Interviewer: The target is the Bacillus licheniformis UPF0180 protein BLi01634/BL05144: MSKKIGIEQSLSDVEAALKEKGYEVVTMKTEDDAKGCDCCVVTGLDTDMLGISDTMTGASVIQATGLTADEICQQVEQKLQ

The starting binder is an antibody Fv: VH: QVQLQESGPGLVKPSETLSLTCTVSGFSVSSYNWHWVRQAPGKGLEWLGVILTTGSTFYNTPFTSRLTISVDTSKNQFSLKLSSVTAADTAVYYCARVDDLGFDHWGQGTLVTVSS VL: EIVLTQSPDFQSVTPKEKVTITCRASQSVYSNLHWYQQKPDQSPKLLIKHASELQSGIPSRFSGSGSGTDFTLTINSLEAEDAATYYCQQDFSSPRTFGQGTKLEIK

Co-folded model of the target and the binder:
């Protein structure tokens, strides 16, 4: 399962949890960093930098604002099954 | 700025379904995760659940069999249904959102009384 | 589920005094702890987010500190309008949980 997950930089605890589950994790700083990701996890805190949507990436986008780390990981697992 | 407004019946009979709607102004309901929180009279705050932009839900454990949270994008609303209510479900119900960190947007709350 | 225990449950306070309220988590929540103020018949109002970050529009007499399991809300010079119930809340782990509340009254 070599799936690639893009995450916003502020989600470092989620990064560790996803890597433990065998995902490749890319910290997204620009829109180009989202290209090639199977799933993107965003908060929208930097909307000018990360105007990421399902139509732009061709992948699922998870809005993680206010979610717990375990909820975010569960959403990623569901989207990539 | 965002405004959240709860609406629904203030009185519900035992064993029936409590149904509330939160009307969202200033933002698209489909772009954010939305929460319900309640407070029994004279008691503390209890988180009920969240509906995600994906349509997935997470419910607090005691409510997993009775609670449904849903979104109506055409009305820019999200809703709560709580089945099989008892007097223990009497509370003020709040809709809420997290912008950044913590619940920074709350509705004004609506009291629902469960009584014969 | 993570239990948050506040101390004290109730405190009668004199204006202009420094007030501290504590919140202890049953396991580490790192810094994923927030503080709310609630006045009678009003919605909760976010005061402190992420343990120590002051919410926009909140007076600077409010501050928060701590990480892990032990957290403190401080009101440096109590004003009469600060009479309210205060709650801590964690969102590190689902379900979100709140402390039982601390009620402050003016002497």
């Amino acid at each position: 399962m070599s799936k690639k997950i893009g995450i916003e930089q502020s989600l470092s605890d989620v990064e560790a949890a996803l890597k433990e589950k065998g995902y490749e994790v890319v910290t997204m700083k620009t829109e180009d960093d989202a290209k090639g990701c199977d799933c993107c996890v965003v908060t929208g805190l930097d909307t000018d930098m990360l105007g990421i949507s399902d139509t732009m990436t061709g992948a699922s986008v998870i809005q993680a604002t206010g979610l717990t780390a375990d909820e975010i990981c569960q959403q990623v697992e569901q989207k990539l099954q | 700025q965002v405004q959240l407004q709860e609406s629904g019946p203030g009185l519900v009979k035992p064993s029936e379904t409590l149904s509330l709607t939160c009307t969202v102004s200033g933002f698209s309901v489909s772009s954010y995760n939305w929460h319900w929180v309640r407070q029994a009279p004279g008691k503390g705050l209890e988180w009920l659940g969240v509906i995600l932009t994906t349509g997935s839900t997470f419910y607090n454990t005691p409510f997993t069999s009775r609670l449904t949270i849903s979104v109506d994008t055409s009305k820019n609303q999200f809703s709560l249904k709580l089945s099989s209510v008892t007097a223990a479900d009497t509370a003020v119900y709040y809709c809420a959102r997290v912008d950044d960190l913590g619940f920074d947007h709350w509705g004004q709350g609506t009291l629902v009384t469960v009584s014969s | 589920e993570i239990v948050l225990t506040q101390s004290p449950d109730f405190q009668s306070v004199t204006p202009k005094e420094k007030v501290t309220i504590t919140c202890r988590a049953s396991q580490s929540v790192y810094s994923n702890l927030h503080w709310y103020q609630q006045k009678p018949d009003q919605s909760p109002k976010l005061l402190i987010k992420h343990a120590s970050e002051l919410q926009s529009g909140i007076p600077s007499r409010f501050s928060g500190s701590g990480s892990g399991t032990d957290f403190t809300l401080t009101i440096n010079s109590l004003e009469a309008e600060d009479a309210a119930t205060y709650y801590c809340q964690q969102d590190f782990s689902s379900p979100r949980t709140f402390g039982q509340g601390t009620k402050l009254e003016i002497k």

Where is the site?

Designer: It centres on the target's Q63 to T68 stretch and the following helix, which carries E71 and Q75. All structures and outcomes here are computed, not measured. Binder residues are marked HC (heavy chain) or LC (light chain), target residues are unmarked, and numbering is sequential along each chain.

Interviewer: With HC S56Q and HC F58H, is the complex more or less stable?

Designer: Less stable, as modelled. In CDR-H2, HC Q56 keeps the hydrogen bond to Q75. However, HC F58 lies against E71, Q74 and Q75, whereas histidine reaches only E71. Reduced helix coverage may be the cost.

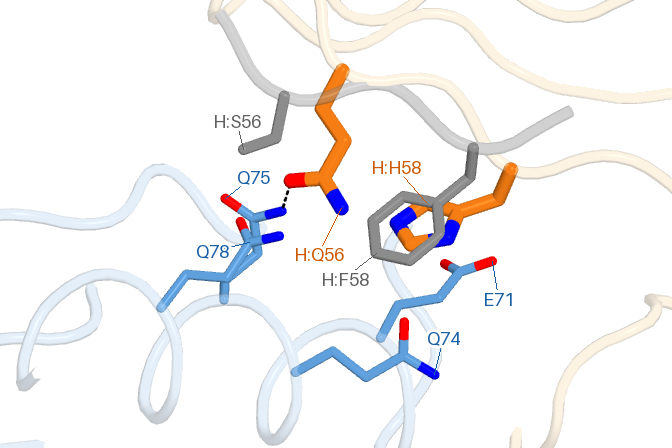
HC F58H and HC S56Q, old side chains gray and new orange, with target E71, Q74, Q75 and Q78 in blue. The close-ups each come from a single predicted structure, whose polar contacts are dashed; only those that persist from model to model count as bonds in the text.

Interviewer: Are HC N33H and HC V98Y deleterious to binding?

Designer: Yes, they are predicted to be. HC N33 in CDR-H1 hydrogen-bonds to the Q63 and T65 backbone, and HC V98 in CDR-H3 rests on G66. Rings may crowd this loop, but the mutant's placement is uncertain.

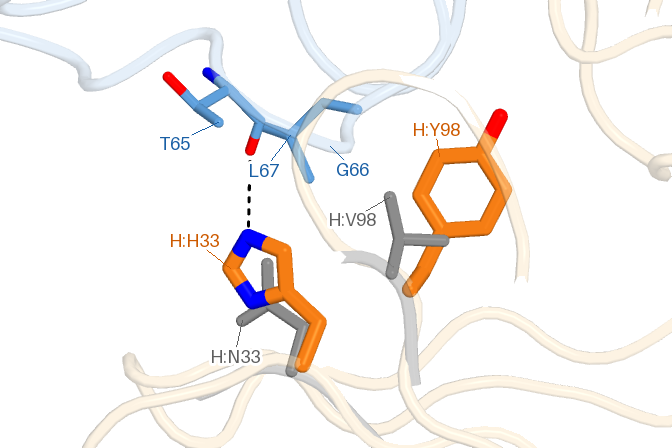
HC N33H and HC V98Y near target T65, G66 and L67, with the old binder overlaid on the new pose.

Interviewer: Classify HC V98T, HC D100R and LC Y30I together: stronger binder, weaker, or unchanged?

Designer: Weaker, by prediction. HC T98 still meets G66, HC R100 retains L45 and adds a hydrogen bond to the S10 backbone, and LC position 30 has no steady contact either way. These contacts don't explain the loss.

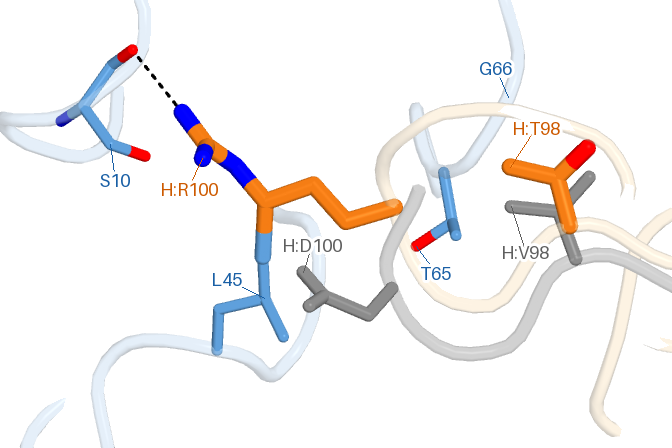
HC D100R and HC V98T with target S10, L45, T65 and G66.

Interviewer: Does a mutant with HC V98I, HC L101G and LC E53T gain or lose affinity?

Designer: Neither, as computed. HC I98 stays on G66, and the other edited positions lack steady contacts. New contacts with D13 and Q78 may offset losses at T65, L45 and E71. The starting design remains the running best.

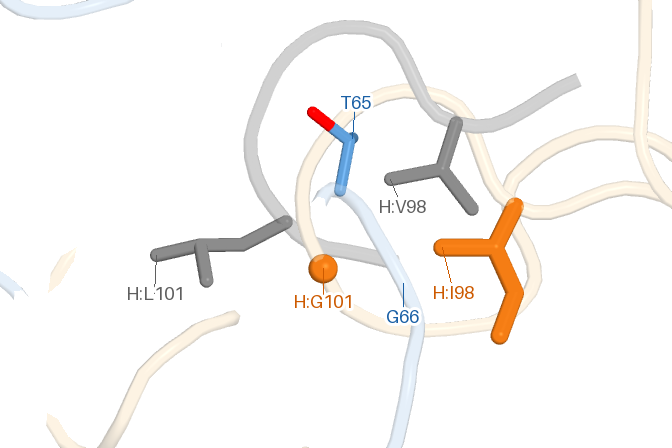
HC V98I and HC L101G with target T65 and G66.

Interviewer: Do HC N33Q, LC F92Q and LC S93V weaken or strengthen the grip?

Designer: They weaken the predicted grip, and no reliable pose emerges. The original CDR-L3 residues only graze the start of the helix. Glutamine may be too long for HC N33's backbone bonds, though that edit isn't isolated.

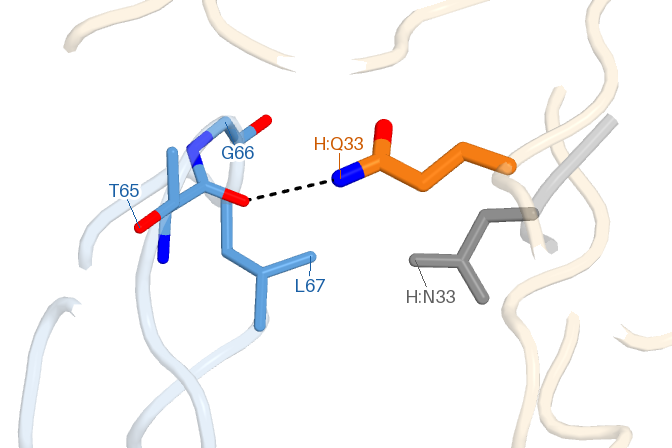
HC N33Q near target T65, G66 and L67, with the old binder overlaid on the new pose.

Interviewer: Would HC L52F, HC F58V and LC N32S make the complex more or less stable?

Designer: Less stable, in the prediction. In CDR-H2, HC F52 keeps L67 but trades Q75 for E71, while HC V58 only brushes E71. Losing the ring there plausibly outweighs LC S32's new hydrogen bond to D13.

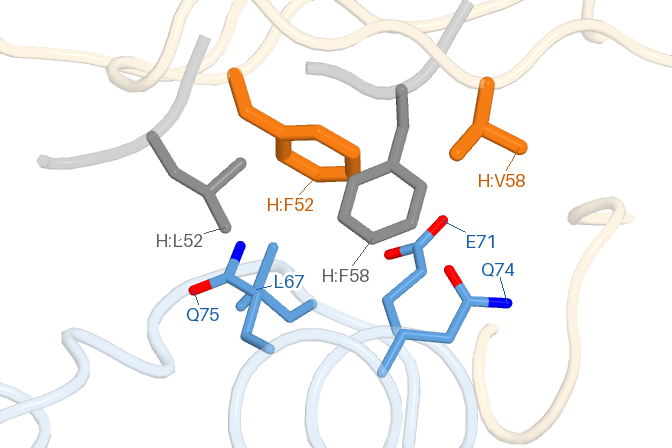
HC L52F and HC F58V with target L67, E71, Q74 and Q75.

Interviewer: Is combining HC N33Q, LC D91N and LC S94H deleterious?

Designer: Yes, as modelled. HC Q33 bonds to the G66 backbone instead of Q63 and T65. LC H94 rests on D70, giving up serine's hydrogen bonds to D70 and E71, while LC N91 stays peripheral. Short polar side chains seem to fit HC 33 and LC 94 better.

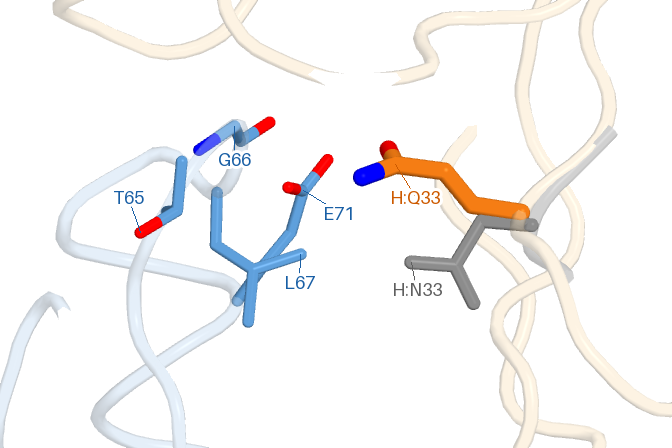
HC N33Q near target T65, G66, L67 and E71, with the old binder overlaid on the new pose.

Interviewer: Where do HC L52R, HC D100Q and LC R96W fall: stronger, weaker, or unchanged?

Designer: Far weaker, by prediction, with no trustworthy pose. Tryptophan cannot reproduce LC R96's salt bridge with E71, and HC R52 puts charge where leucine meets the hydrophobic L67. Either could hurt, as could changing HC D100 beside L45.

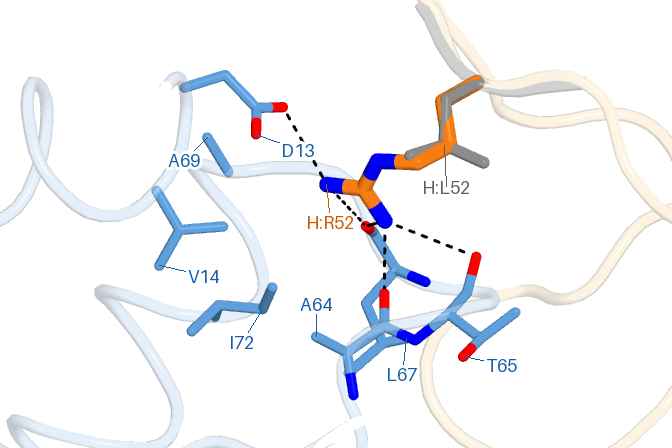
HC L52R with target A64, T65, L67 and I72, with the old binder overlaid on the new pose.

Interviewer: Is affinity gained or lost with HC T54D, HC V98T and LC S52N?

Designer: Predicted affinity is lost. HC D54 drops threonine's hydrogen bond to Q75, HC T98 scarcely reaches G66, and LC position 52 remains unengaged. New CDR-H3 contacts with G66 and L67 apparently don't compensate.

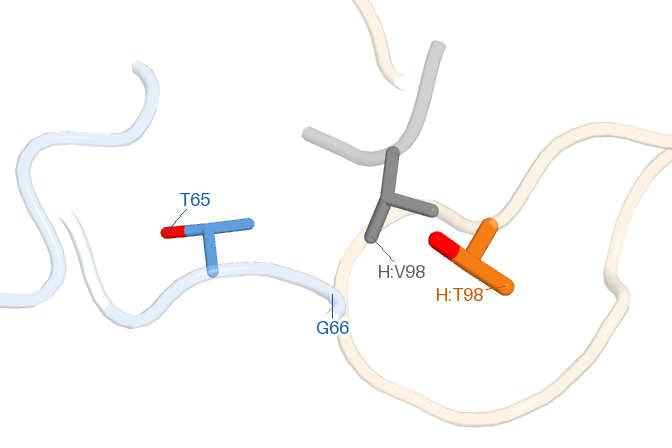
HC V98T with target T65 and G66.

Interviewer: Do HC F58Y and LC N32R loosen or tighten the grip?

Designer: They tighten the modelled grip greatly, and this mutant becomes the running best. HC Y58 keeps a ring against the helix and adds hydrogen bonds to Q74 and Q75. In CDR-L1, where asparagine has no steady contact, LC R32 forms a salt bridge with D13 and bonds to the L67 backbone. Tyrosine's hydroxyl and arginine's reach may both contribute.

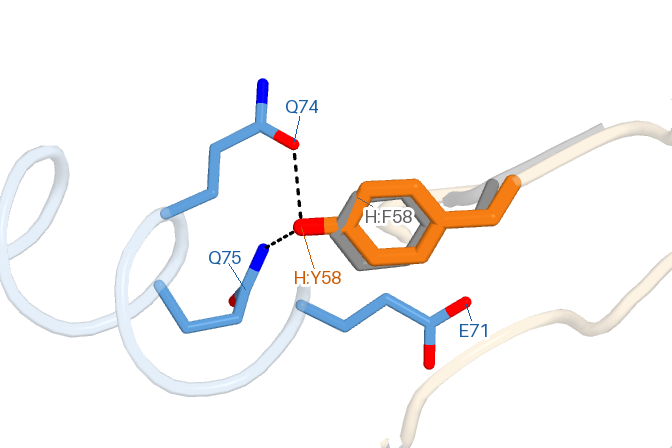
HC F58Y with target E71, Q74 and Q75.

Interviewer: With LC D91L and LC F92W added, is the complex more or less stable?

Designer: About equally stable, as computed, so neither is kept. LC L91 settles against G66, whereas aspartate only skims L67 and T68. LC W92 preserves phenylalanine's packing and backbone bond with A69, but LC S94 loses contact with T68.

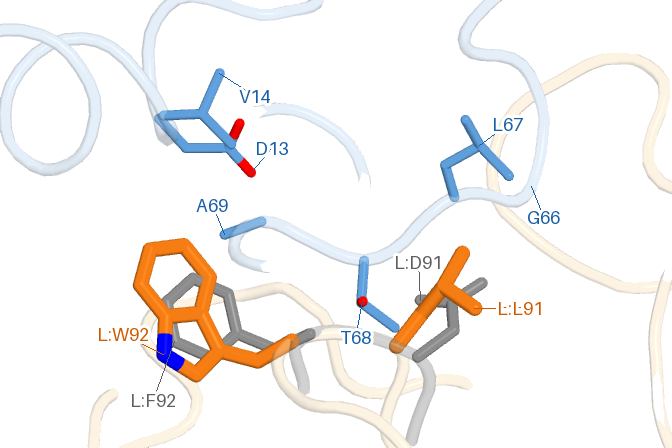
LC F92W and LC D91L with target D13 and G66 to A69.

Interviewer: Are LC E53T and LC S94T deleterious?

Designer: No, they are predicted to be neutral, and the running best stands. LC T53 has no steady contact. LC T94 keeps serine's bonds to D70 and E71 and also bonds to T68, suggesting that either small hydroxyl residue fits.

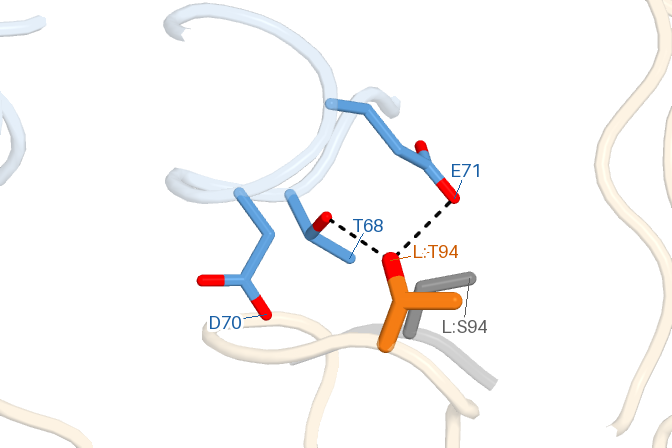
LC S94T with target T68, D70 and E71.

Interviewer: Sort HC V98I with LC D91L and LC F92W: stronger, weaker, or unchanged?

Designer: Slightly stronger, by prediction, so all three carry forward. HC I98 keeps G66 but loses T65, LC L91 also meets G66, and LC W92 now reaches D13 as well as A69. Since the LC pair alone is neutral, isoleucine appears to tip the balance in this setting, perhaps through a snugger fit.

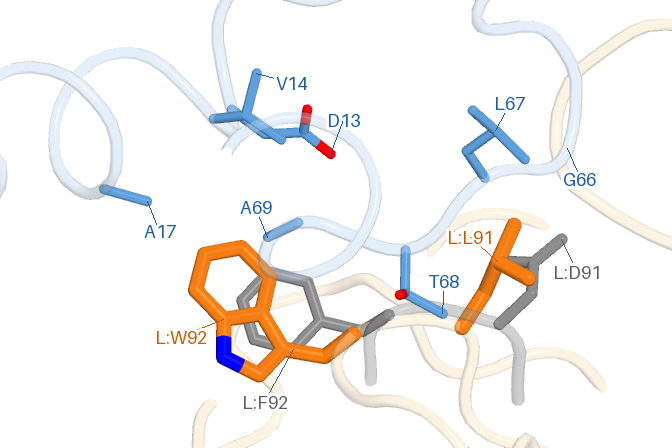
LC F92W and LC D91L with target D13, V14, G66 and A69.

Interviewer: Does the HC L52V, HC Y58R and HC D99W mutant gain or lose affinity?

Designer: It loses a great deal of predicted affinity, and its pose is unresolved. The edits shorten the leucine lying on L67 and Q75, remove the ring against the helix, and add bulk near L45 and T65. Their effects can't be separated.

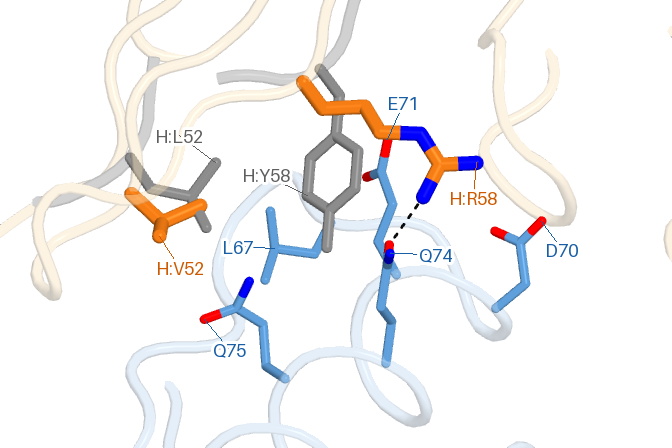
HC Y58R and HC L52V with target L67, E71, Q74 and Q75.

Interviewer: Do HC T54D, HC L101G and LC E53T weaken or strengthen the grip?

Designer: They strengthen it, as modelled, giving a new running best. HC T54 has no steady contact by now, whereas HC D54 forms a salt bridge with K79. The other edited positions stay unengaged. That bridge, absent from the earlier HC T54D mutant, is a plausible but unproven cause.

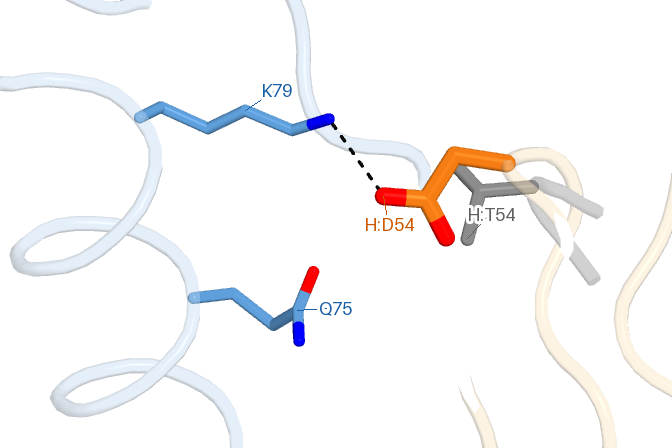
HC T54D with target Q75 and K79.

Interviewer: Would HC D100F, LC R32N and LC S93T leave the complex more or less stable?

Designer: Less stable, by prediction. HC F100 retains L45, and LC T93 gains a hydrogen bond to D70. LC N32 hydrogen-bonds to D13 but lacks arginine's salt bridge and its bond to the L67 backbone, which may explain the decline.

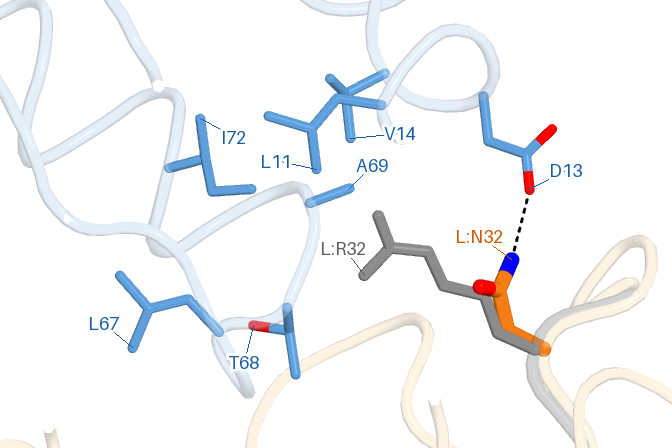
LC R32N with target D13, V14, L67 and A69.

Interviewer: Which design is best overall?

Designer: The one carrying HC T54D, HC F58Y, HC V98I, HC L101G, LC N32R, LC E53T, LC D91L and LC F92W. Its interface is confidently modelled, and it is predicted to bind far better than the start: VH: QVQLQESGPGLVKPSETLSLTCTVSGFSVSSYNWHWVRQAPGKGLEWLGVILTDGSTYYNTPFTSRLTISVDTSKNQFSLKLSSVTAADTAVYYCARIDDGGFDHWGQGTLVTVSS VL: EIVLTQSPDFQSVTPKEKVTITCRASQSVYSRLHWYQQKPDQSPKLLIKHASTLQSGIPSRFSGSGSGTDFTLTINSLEAEDAATYYCQQLWSSPRTFGQGTKLEIK

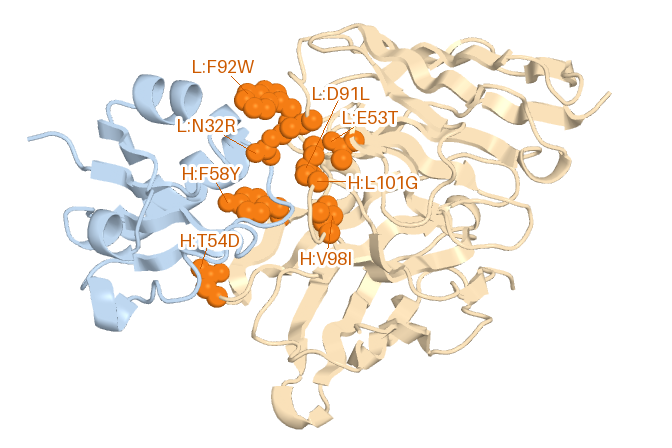
The final complex, target pale blue and binder pale orange, with side chains changed from the start as orange spheres.

Interviewer: What does this target want from a binder?

Designer: Along the target loop, the predictions favor a short amide at HC 33 for backbone bonding, with aliphatic side chains at HC 52, HC 98 and LC 91 around G66 and L67. Along the helix, they favor tyrosine at HC 58, an aromatic at LC 92 and a small hydroxyl at LC 94. They also favor complementary charges: LC R32 with D13, LC R96 with E71, and HC D54 when it reaches K79.

They disfavor mutants that enlarge HC N33, replace HC L52, put histidine, valine or arginine at HC 58, or remove either of those LC arginines. Because the edits come in groups, each preference remains an inference.